A binder to this site on a bacterial Hpt domain-containing protein had to contend with mixed chemistry. The largely helical surface set hydrophobic side chains among basic, acidic and neutral polar groups, and covering such a surface means stripping water from groups that are costly to bury without a partner.

Target sequence: MTLKDCYMQMGADYEETVQRLRSESLIQRIILKFPQDPSYQELCQALADGNIEVAFRAAHTLKGVCQNLGFKNLYEPSAELTERLRPLQETETDDLMQKVTEEYNRTVKAIEDFQNA

Starting sequence of the 72-residue minibinder: SENFTEEEEEDAEEAEELIADFAWQYIRGKEGGNEESKKEAKKYLAKLIKLYKKMGRSVEELLKRIREMFEQ

Here is the predicted structure of the unmutated complex.
């Protein structure tokens, strides 16, 4: 299983990421850290607790990680959620969180499959 | 030749790991304001600079590479 295959499985932008970071070896080393990143779990917990400021920061971190690693499909709902949370006021999040969860699980599975291949 | 010393190969591998460790913590610290990640990024950068000097590689080139990854 190649790095390109991993990116295709998660619906990510392989070509842009390779062009920017210039090394598949470096990209591999960086993306293997993503499943250990606590941002998604922190986002889930903060929303469950009603802590909108913590949720905003977690969503913003997740968005930024996805943007830098070319995780386009996870980036898009994460970015939209970040903007919905930016006012720091209670708001409906279930629709966007469903999309974030689906793409997060898809992304982590692709990386874990790549790691175990 | 592909017969570089074992130490030179280990140093090159360590440099790539440190670049990845730095990049990961830098992304997290910058985007989410995570203060622990900012601290870790500084630590990895210091280790990376020291390793580049040991290897005889340009620290200026290293810093340029890092800047290009995140500011372009």
């Amino acid at each position: 299983m190649t790095l390109k295959d991993c990116y295709m499985q998660m619906g990510a932008d392989y070509e842009e990421t390779v062009q920017r970071l210039r090394s598949e070896s470096l990209i591999q080393r960086i993306i293997l850290k993503f499943p250990q990143d606590p941002s998604y779990q922190e986002l889930c917990q903060a929303l469950a607790d009603g802590n909108i400021e913590v949720a905003f920061r977690a969503a913003h971190t997740l968005k930024g990680v996805c943007q830098n690693l070319g995780f386009k499909n996870l980036y898009e709902p994460s970015a939209e959620l970040t903007e919905r949370l930016r006012p720091l006021q209670e708001t409906e999040t279930d629709d966007l969180m469903q999309k974030v969860t689906e793409e997060y699980n898809r992304t982590v599975k692709a990386i874990e499959d790549f790691q175990n291949a | 030749s592909e017969n570089f010393t074992e130490e030179e190969e280990e140093d090159a591998e360590e440099a790539e790991e440190l670049i990845a460790d730095f990049a990961w913590q830098y992304i997290r610290g910058k985007e989410g304001g995570n203060e622990e990640s900012k601290k870790e990024a500084k630590k990895y950068l210091a280790k990376l600079i020291k390793l580049y000097k040991k290897m005889g590689r340009s620290v200026e080139e290293l810093l340029k590479r890092i800047r290009e990854m995140f500011e372009q």

All structures and changes in binding described here were computed, and none was measured. In the starting complex, the binder's first helix lay along the site, while its third helix reached target L21 and R22. Each variant was built on the running best, initially the starting design, and compared with it. Swaps always name binder residues.

The first variant was I19L/F70L. I19, in the first helix, rested against target L26, and F70, in the third, only grazed target N68. The pair gave a predicted gain and became the running best. L19 still met target L26, and L70 lightly brushed target L21. A better hydrophobic fit was plausible, but the contacts changed little and neither swap could be credited alone.

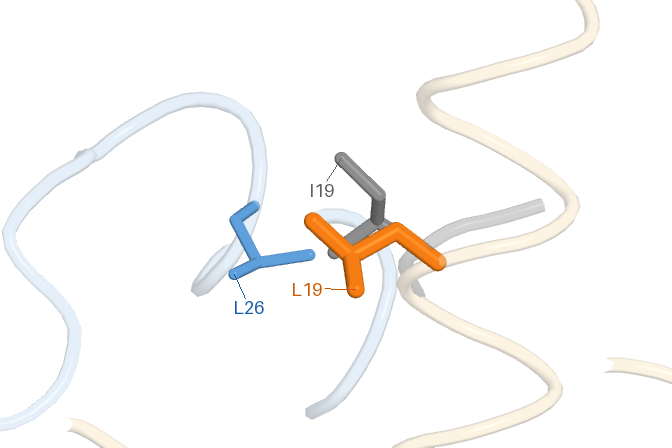
The I19L swap beside target L26, with the old side chain in gray, the new one in orange and the target in blue. Throughout, dashed lines are the polar contacts of just the one model drawn; some don't hold up in repeat predictions, and the text doesn't count them.

D21W replaced a first-helix aspartate that formed a salt bridge with target K33. Predicted binding was about the same, and the running best stood. W21 lay against target K33, while binder E17 picked up a salt bridge to that lysine, which may have offset the lost charge pair.

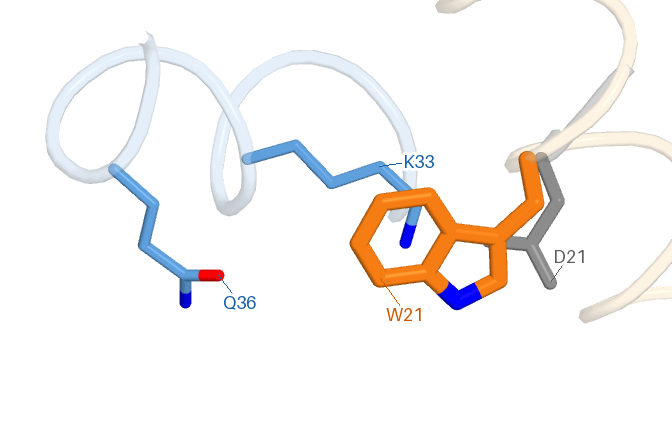
D21W with target K33 and Q36.

A20M/E31N altered two first-helix residues: A20 sat against target R29, and E31 touched target G64 and made a backbone hydrogen bond with target H60. A large predicted loss followed. M20 spread across target L26, R29 and I30, N31 scarcely reached target H60, and binder E13 and E17 lost their salt bridges to target R29. The longer methionine may have crowded that arginine away from its partners, although the swaps were not tested separately.

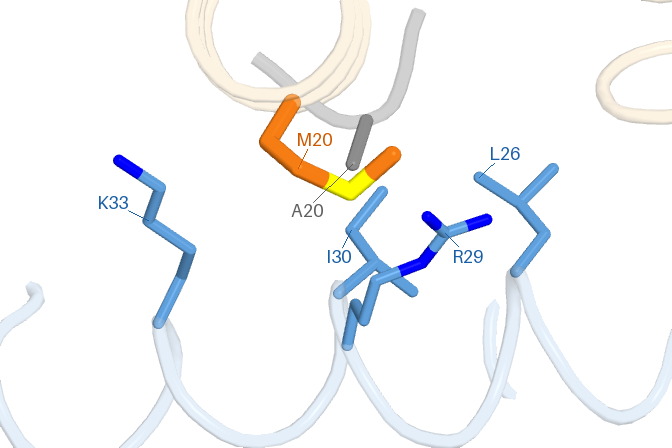
A20M with target L26, R29, I30 and K33.

E68Q neutralized a third-helix glutamate paired with R22 in a target loop. The prediction hardly moved, and the swap was not kept. Q68 had no stable contact with the target, suggesting that the salt bridge had contributed little, as is common for charge pairs exposed to water.

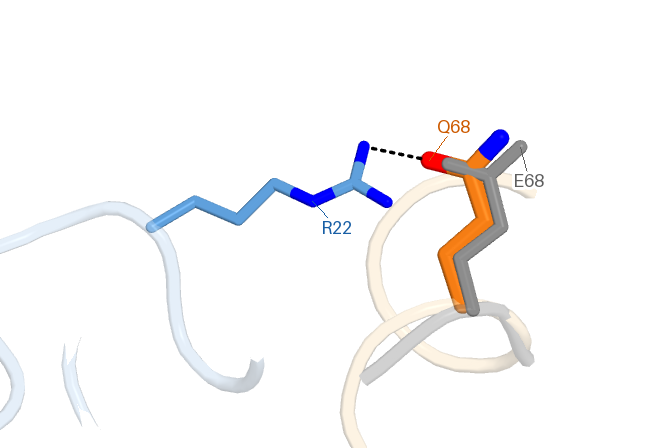
E68Q with target R22.

W24Y exchanged the first-helix ring that nestled among target K33, F34, D37 and V65. It produced a predicted gain and was carried forward. Y24 retained those neighbors, reached target I30 and hydrogen-bonded to target D37. Binder E17 also gained a salt bridge to target K33, and binder R28 a hydrogen bond to target S39. Tyrosine probably suited this mixed patch by offering a ring to the hydrophobic side chains and a hydroxyl to the carboxylate.

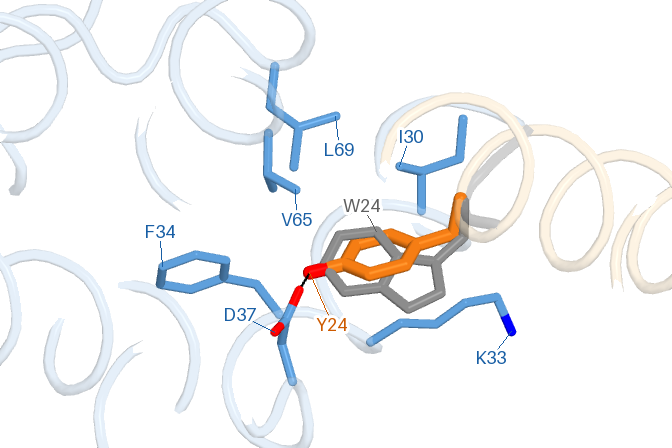
W24Y with target I30, K33, F34, D37, V65 and L69.

E16F placed an aromatic ring in the first helix where glutamate had leaned on target R29. The result was a predicted loss. F16 touched target S25 and L26 as well as R29, so wider contact did not help. Removing an acid beside the arginine may have cost more than the ring returned.

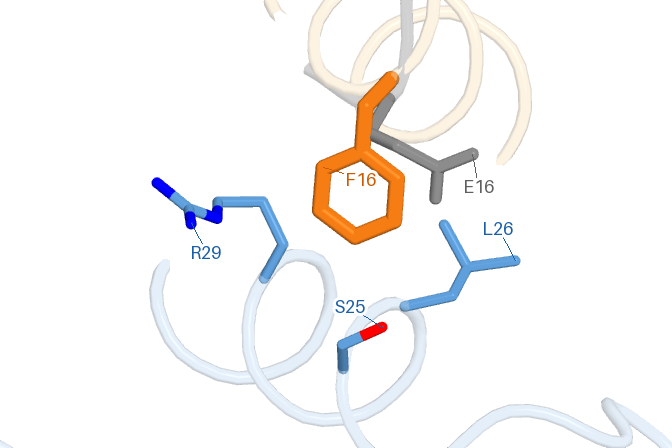
E16F with target S25, L26 and R29.

R65H/M69Y changed the third helix, where R65 skimmed target S23 and L26 and M69 lay against target L21 and L26. This variant showed a predicted loss. H65 made no lasting contact, and Y69 left the leucines for target R20 and R22, hydrogen-bonding to the latter. Giving up methionine's hydrophobic contacts was a likely cost, though a share from R65H could not be excluded.

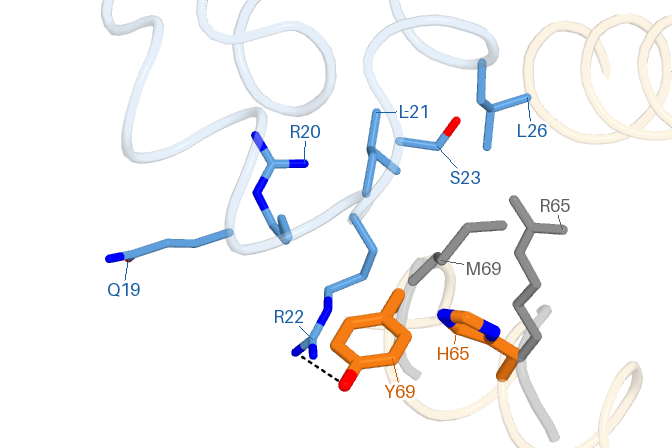
R65H/M69Y with target Q19, R20, L21, R22, S23 and L26.

E31H/G32E lay at the end of the first helix, where E31 met target H60 and G64, and G32 made glancing contact with target R57, H60 and T61. Predicted binding was essentially unchanged, so neither swap was retained. H31 hydrogen-bonded to target H60 and stayed against G64, while E32 just reached target F56. New hydrogen bonds from binder K30 and N34 to target N68 and T61, respectively, brought no evident net benefit.

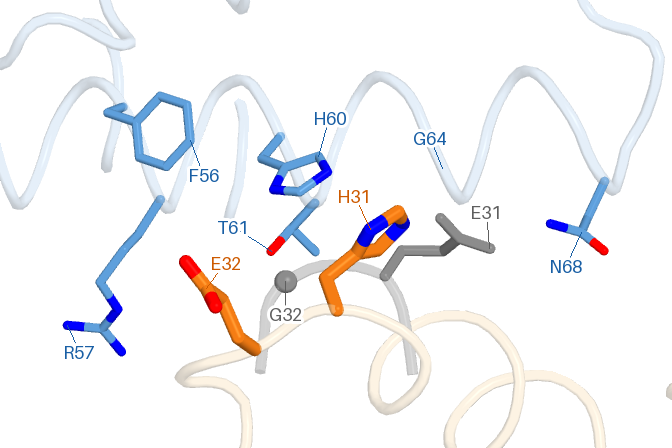
E31H/G32E with target F56, R57, H60, T61, G64 and N68.

E31V put a branched hydrophobic residue in place of the same glutamate beside target H60 and G64. Neither a gain nor a loss was predicted, and the running best stayed. V31 preserved the backbone hydrogen bond with target H60 and rested on target T61 and G64, implying that the glutamate's charge was dispensable.

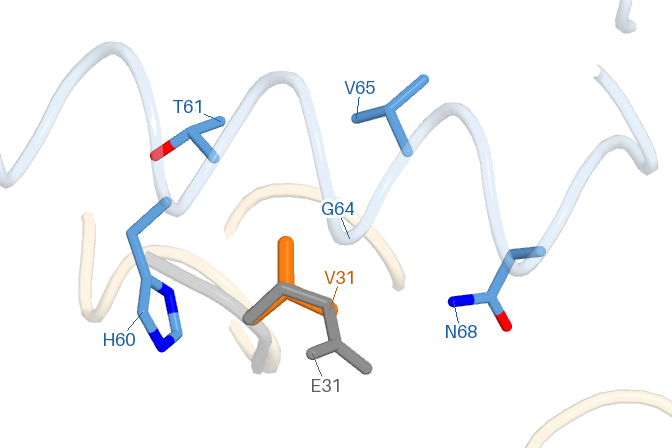
E31V with target H60, T61, G64, V65 and N68.

R28F/L70A involved both contacting helices. In the first, R28 formed a salt bridge with target D37, hydrogen-bonded to S39 and touched P38 and T61; in the third, L70 only brushed target L21. The predicted loss was large, and the binder shifted on the target. F28 settled among target L21, I30, N68 and L69, A70 made no steady contact, and binder I27 parted from target V65 and N68. Losing the arginine's polar network probably helped unseat the helix, although L70A may have contributed.

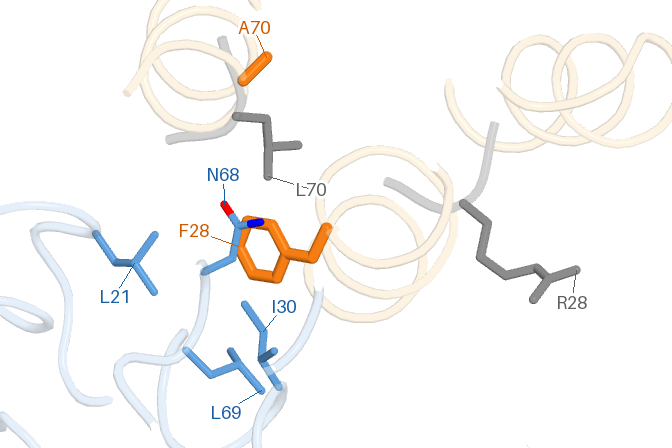
R28F/L70A, with the old binder laid onto the new pose, beside target L21, I30, N68 and L69.

E9K/E31K reversed two charges in the first helix. E9 had no regular target partner, whereas E31 adjoined target H60 and G64. A predicted gain made this the running best. K9 likewise stayed out of contact, K31 lay against target N68, and the backbone of binder G32 now hydrogen-bonded with target H60 and T61. Closer seating of the helix end could explain the gain, but so could a longer-range charge effect from either lysine.

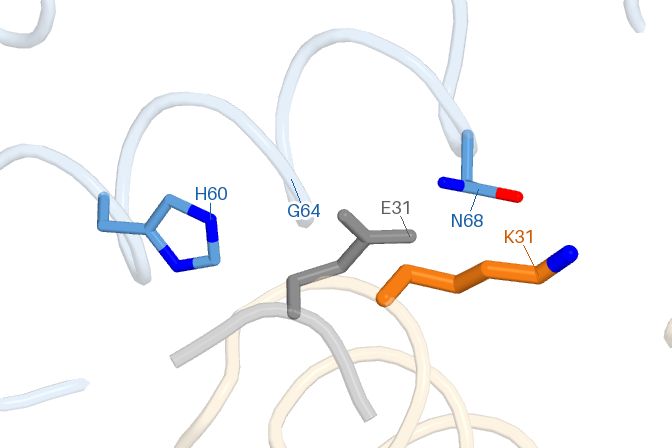
E31K with target H60, G64 and N68.

R28M/K31Q replaced the arginine engaging target D37, S39 and T61 and the lysine against target N68. It incurred a large predicted loss. M28 still touched target D37 and T61 but supplied neither the salt bridge nor the hydrogen bond. Q31 turned to target H60 and G64, and binder G32 lost backbone hydrogen bonds with target H60 and T61. A long side chain alone seemed insufficient at position 28, though the disturbed helix end may also have mattered.

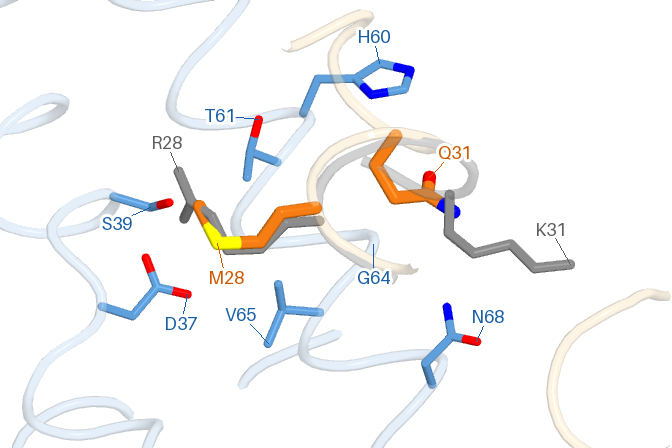
R28M/K31Q with target D37, S39, H60, T61, G64, V65 and N68.

E17Y/I27Y introduced tyrosines into the first helix, where E17 formed salt bridges with target R29 and K33 and I27 fitted against target V65 and N68. The outcome was a predicted loss. Y27 kept those neighbors and added target L69, but Y17 merely leaned on target R29, and binder E13 lost its bridge to that arginine too. Weaker charge pairing was a plausible cause, with the added bulk at position 27 another.

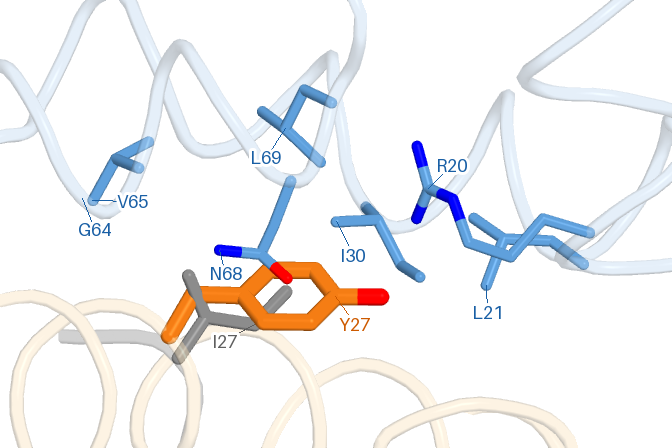
I27Y with target R20, L21, I30, G64, V65, N68 and L69.

E16M/I27Q made the residue against target R29 hydrophobic and the one against target V65 and N68 polar. A loss was predicted. M16 added contact with target L26, while Q27 hydrogen-bonded to target N68 but left V65. Binder A23, K31 and G32 also lost contacts with target I30, N68 and H60, respectively. The new interactions apparently failed to repay a looser fit along the helix.

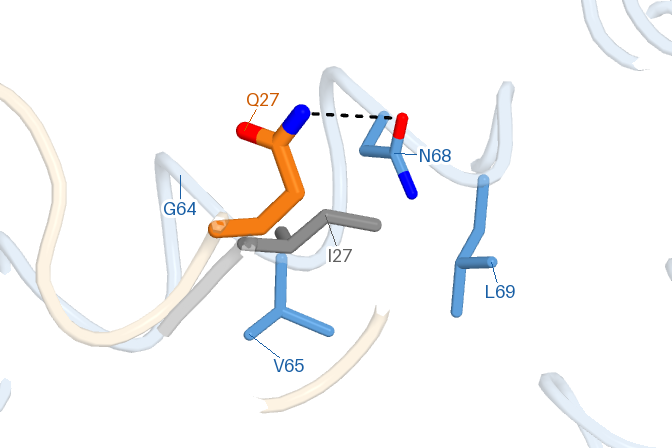
I27Q with target G64, V65, N68 and L69.

G33T/M69Q changed a loop glycine that grazed target H60 and the methionine covering target L21 and L26. Together they brought a predicted loss. T33 hydrogen-bonded to target H60, and Q69 bonded to the backbone of target L21 and touched R22. However, the methionine's hydrophobic contacts disappeared, as did backbone bonds from binder G32 to target H60 and T61. Either trade could have been responsible.

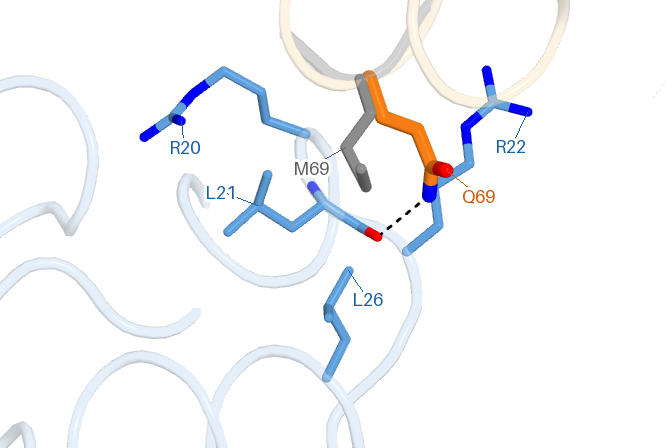
M69Q with target R20, L21, R22 and L26.

A23R/E68Q enlarged a first-helix alanine against target I30 and removed the acid paired with target R22. This led to a large predicted loss. Q68 had no stable partner, and R23, though still touching target I30 and hydrogen-bonding to N68, put its positive charge near target R20. Because E68Q alone had been neutral in an earlier background, A23R was the likelier cause, perhaps through repulsion and crowding.

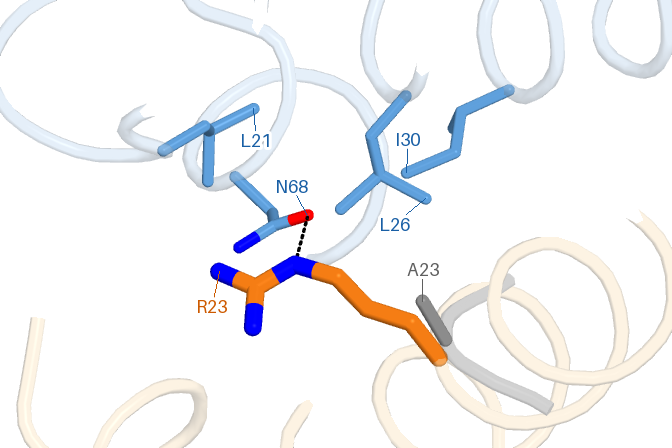
A23R with target L21, L26, I30 and N68.

E17R/Y24F reversed the charge facing target R29 and K33 and removed the hydroxyl bonded to target D37. The variant registered a predicted loss. R17 lost the salt bridges and only skimmed target R29. F24 retained most of the ring's neighbors but lacked the contact with target I30 and the hydrogen bond to D37. Both swaps removed complementary chemistry, so both may have contributed.

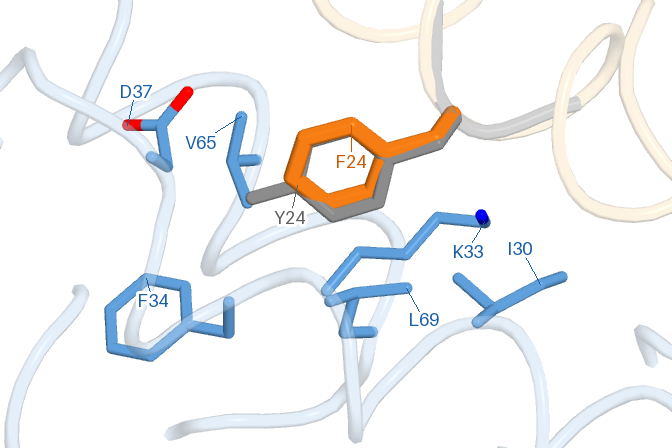
Y24F with target I30, K33, F34, D37, V65 and L69.

E13W/D21Y substituted aromatics for first-helix acids that paired with target R29 and K33, respectively. A predicted loss resulted. W13 hardly reached target R29, and Y21 lay against target K33 without a salt bridge. The earlier tolerance of D21W hinted that E13 mattered more, but that variant had used a different ring and background.

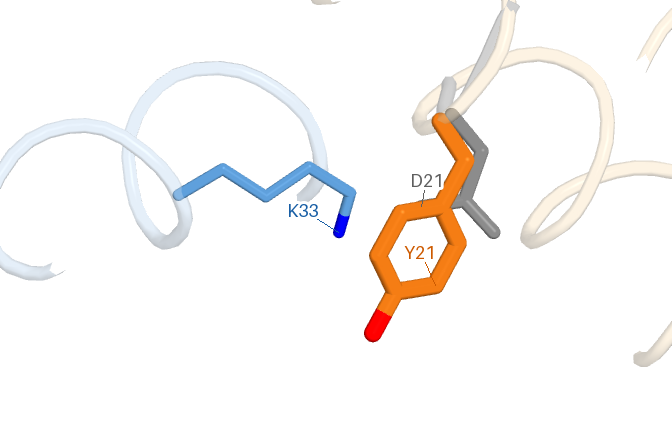
D21Y with target K33.

Y24W restored tryptophan where tyrosine touched target I30, K33, F34 and V65 and hydrogen-bonded to D37. It gave a predicted loss, leaving the running best unchanged. W24 lacked the contact with target I30 and the hydrogen bond, and binder E17, K31 and G32 lost interactions with target K33, N68 and T61, respectively. Tyrosine had thus outranked tryptophan in two backgrounds, probably owing to its hydroxyl and more compact ring.

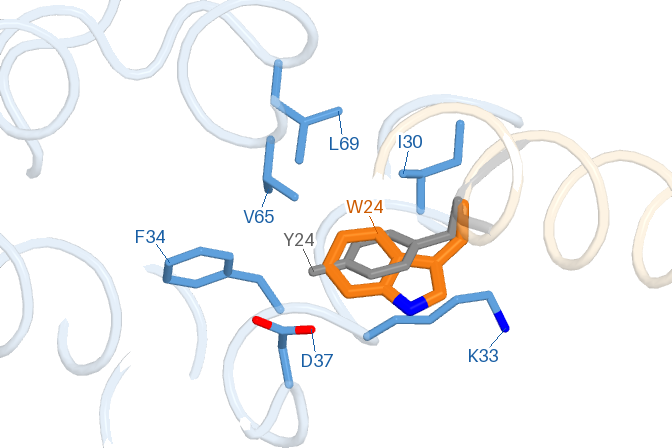
Y24W with target I30, K33, F34, D37, V65 and L69.

The best design overall carried E9K/I19L/W24Y/E31K/F70L. It showed a large predicted gain over the start, and its interface was modelled with confidence.

Final sequence: SENFTEEEKEDAEEAEELLADFAYQYIRGKKGGNEESKKEAKKYLAKLIKLYKKMGRSVEELLKRIREMLEQ

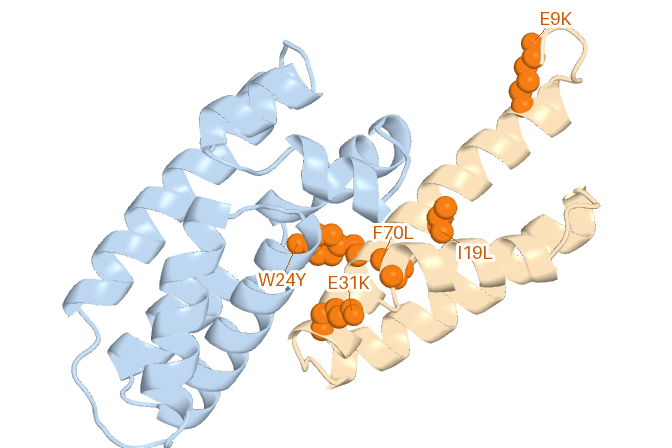
The final complex, with the target in pale blue, the binder in pale orange and side chains that differ from the start as orange spheres.

Taken together, the predictions favored a first helix whose chemistry tracked the target's along its length. Acids at binder positions 13, 16 and 17 faced target R29 and K33, with D21 a more replaceable partner. The best-isolated preference was for tyrosine at position 24, touching target I30, F34 and V65 while bonding to D37. Beside it, binder R28 engaged target D37 and S39, and both variants that removed it, each with a second swap, suffered large predicted losses.

The favored design also kept alanines at positions 20 and 23, and aliphatic side chains at 19, 27 and 69 against the target's leucines and V65. Position 31 accepted several kinds of residue, with lysine, introduced alongside K9, accompanying backbone hydrogen bonds from binder G32 to target H60 and T61. The charge on binder E68 appeared optional. Although most evidence came from paired swaps, the predictions argued against enlarging the alanines, placing positive charge near target R20 or R29, replacing the acids around target R29 with hydrophobic groups, and trading the hydrophobic contacts of binder I27 or M69 for hydrogen bonds.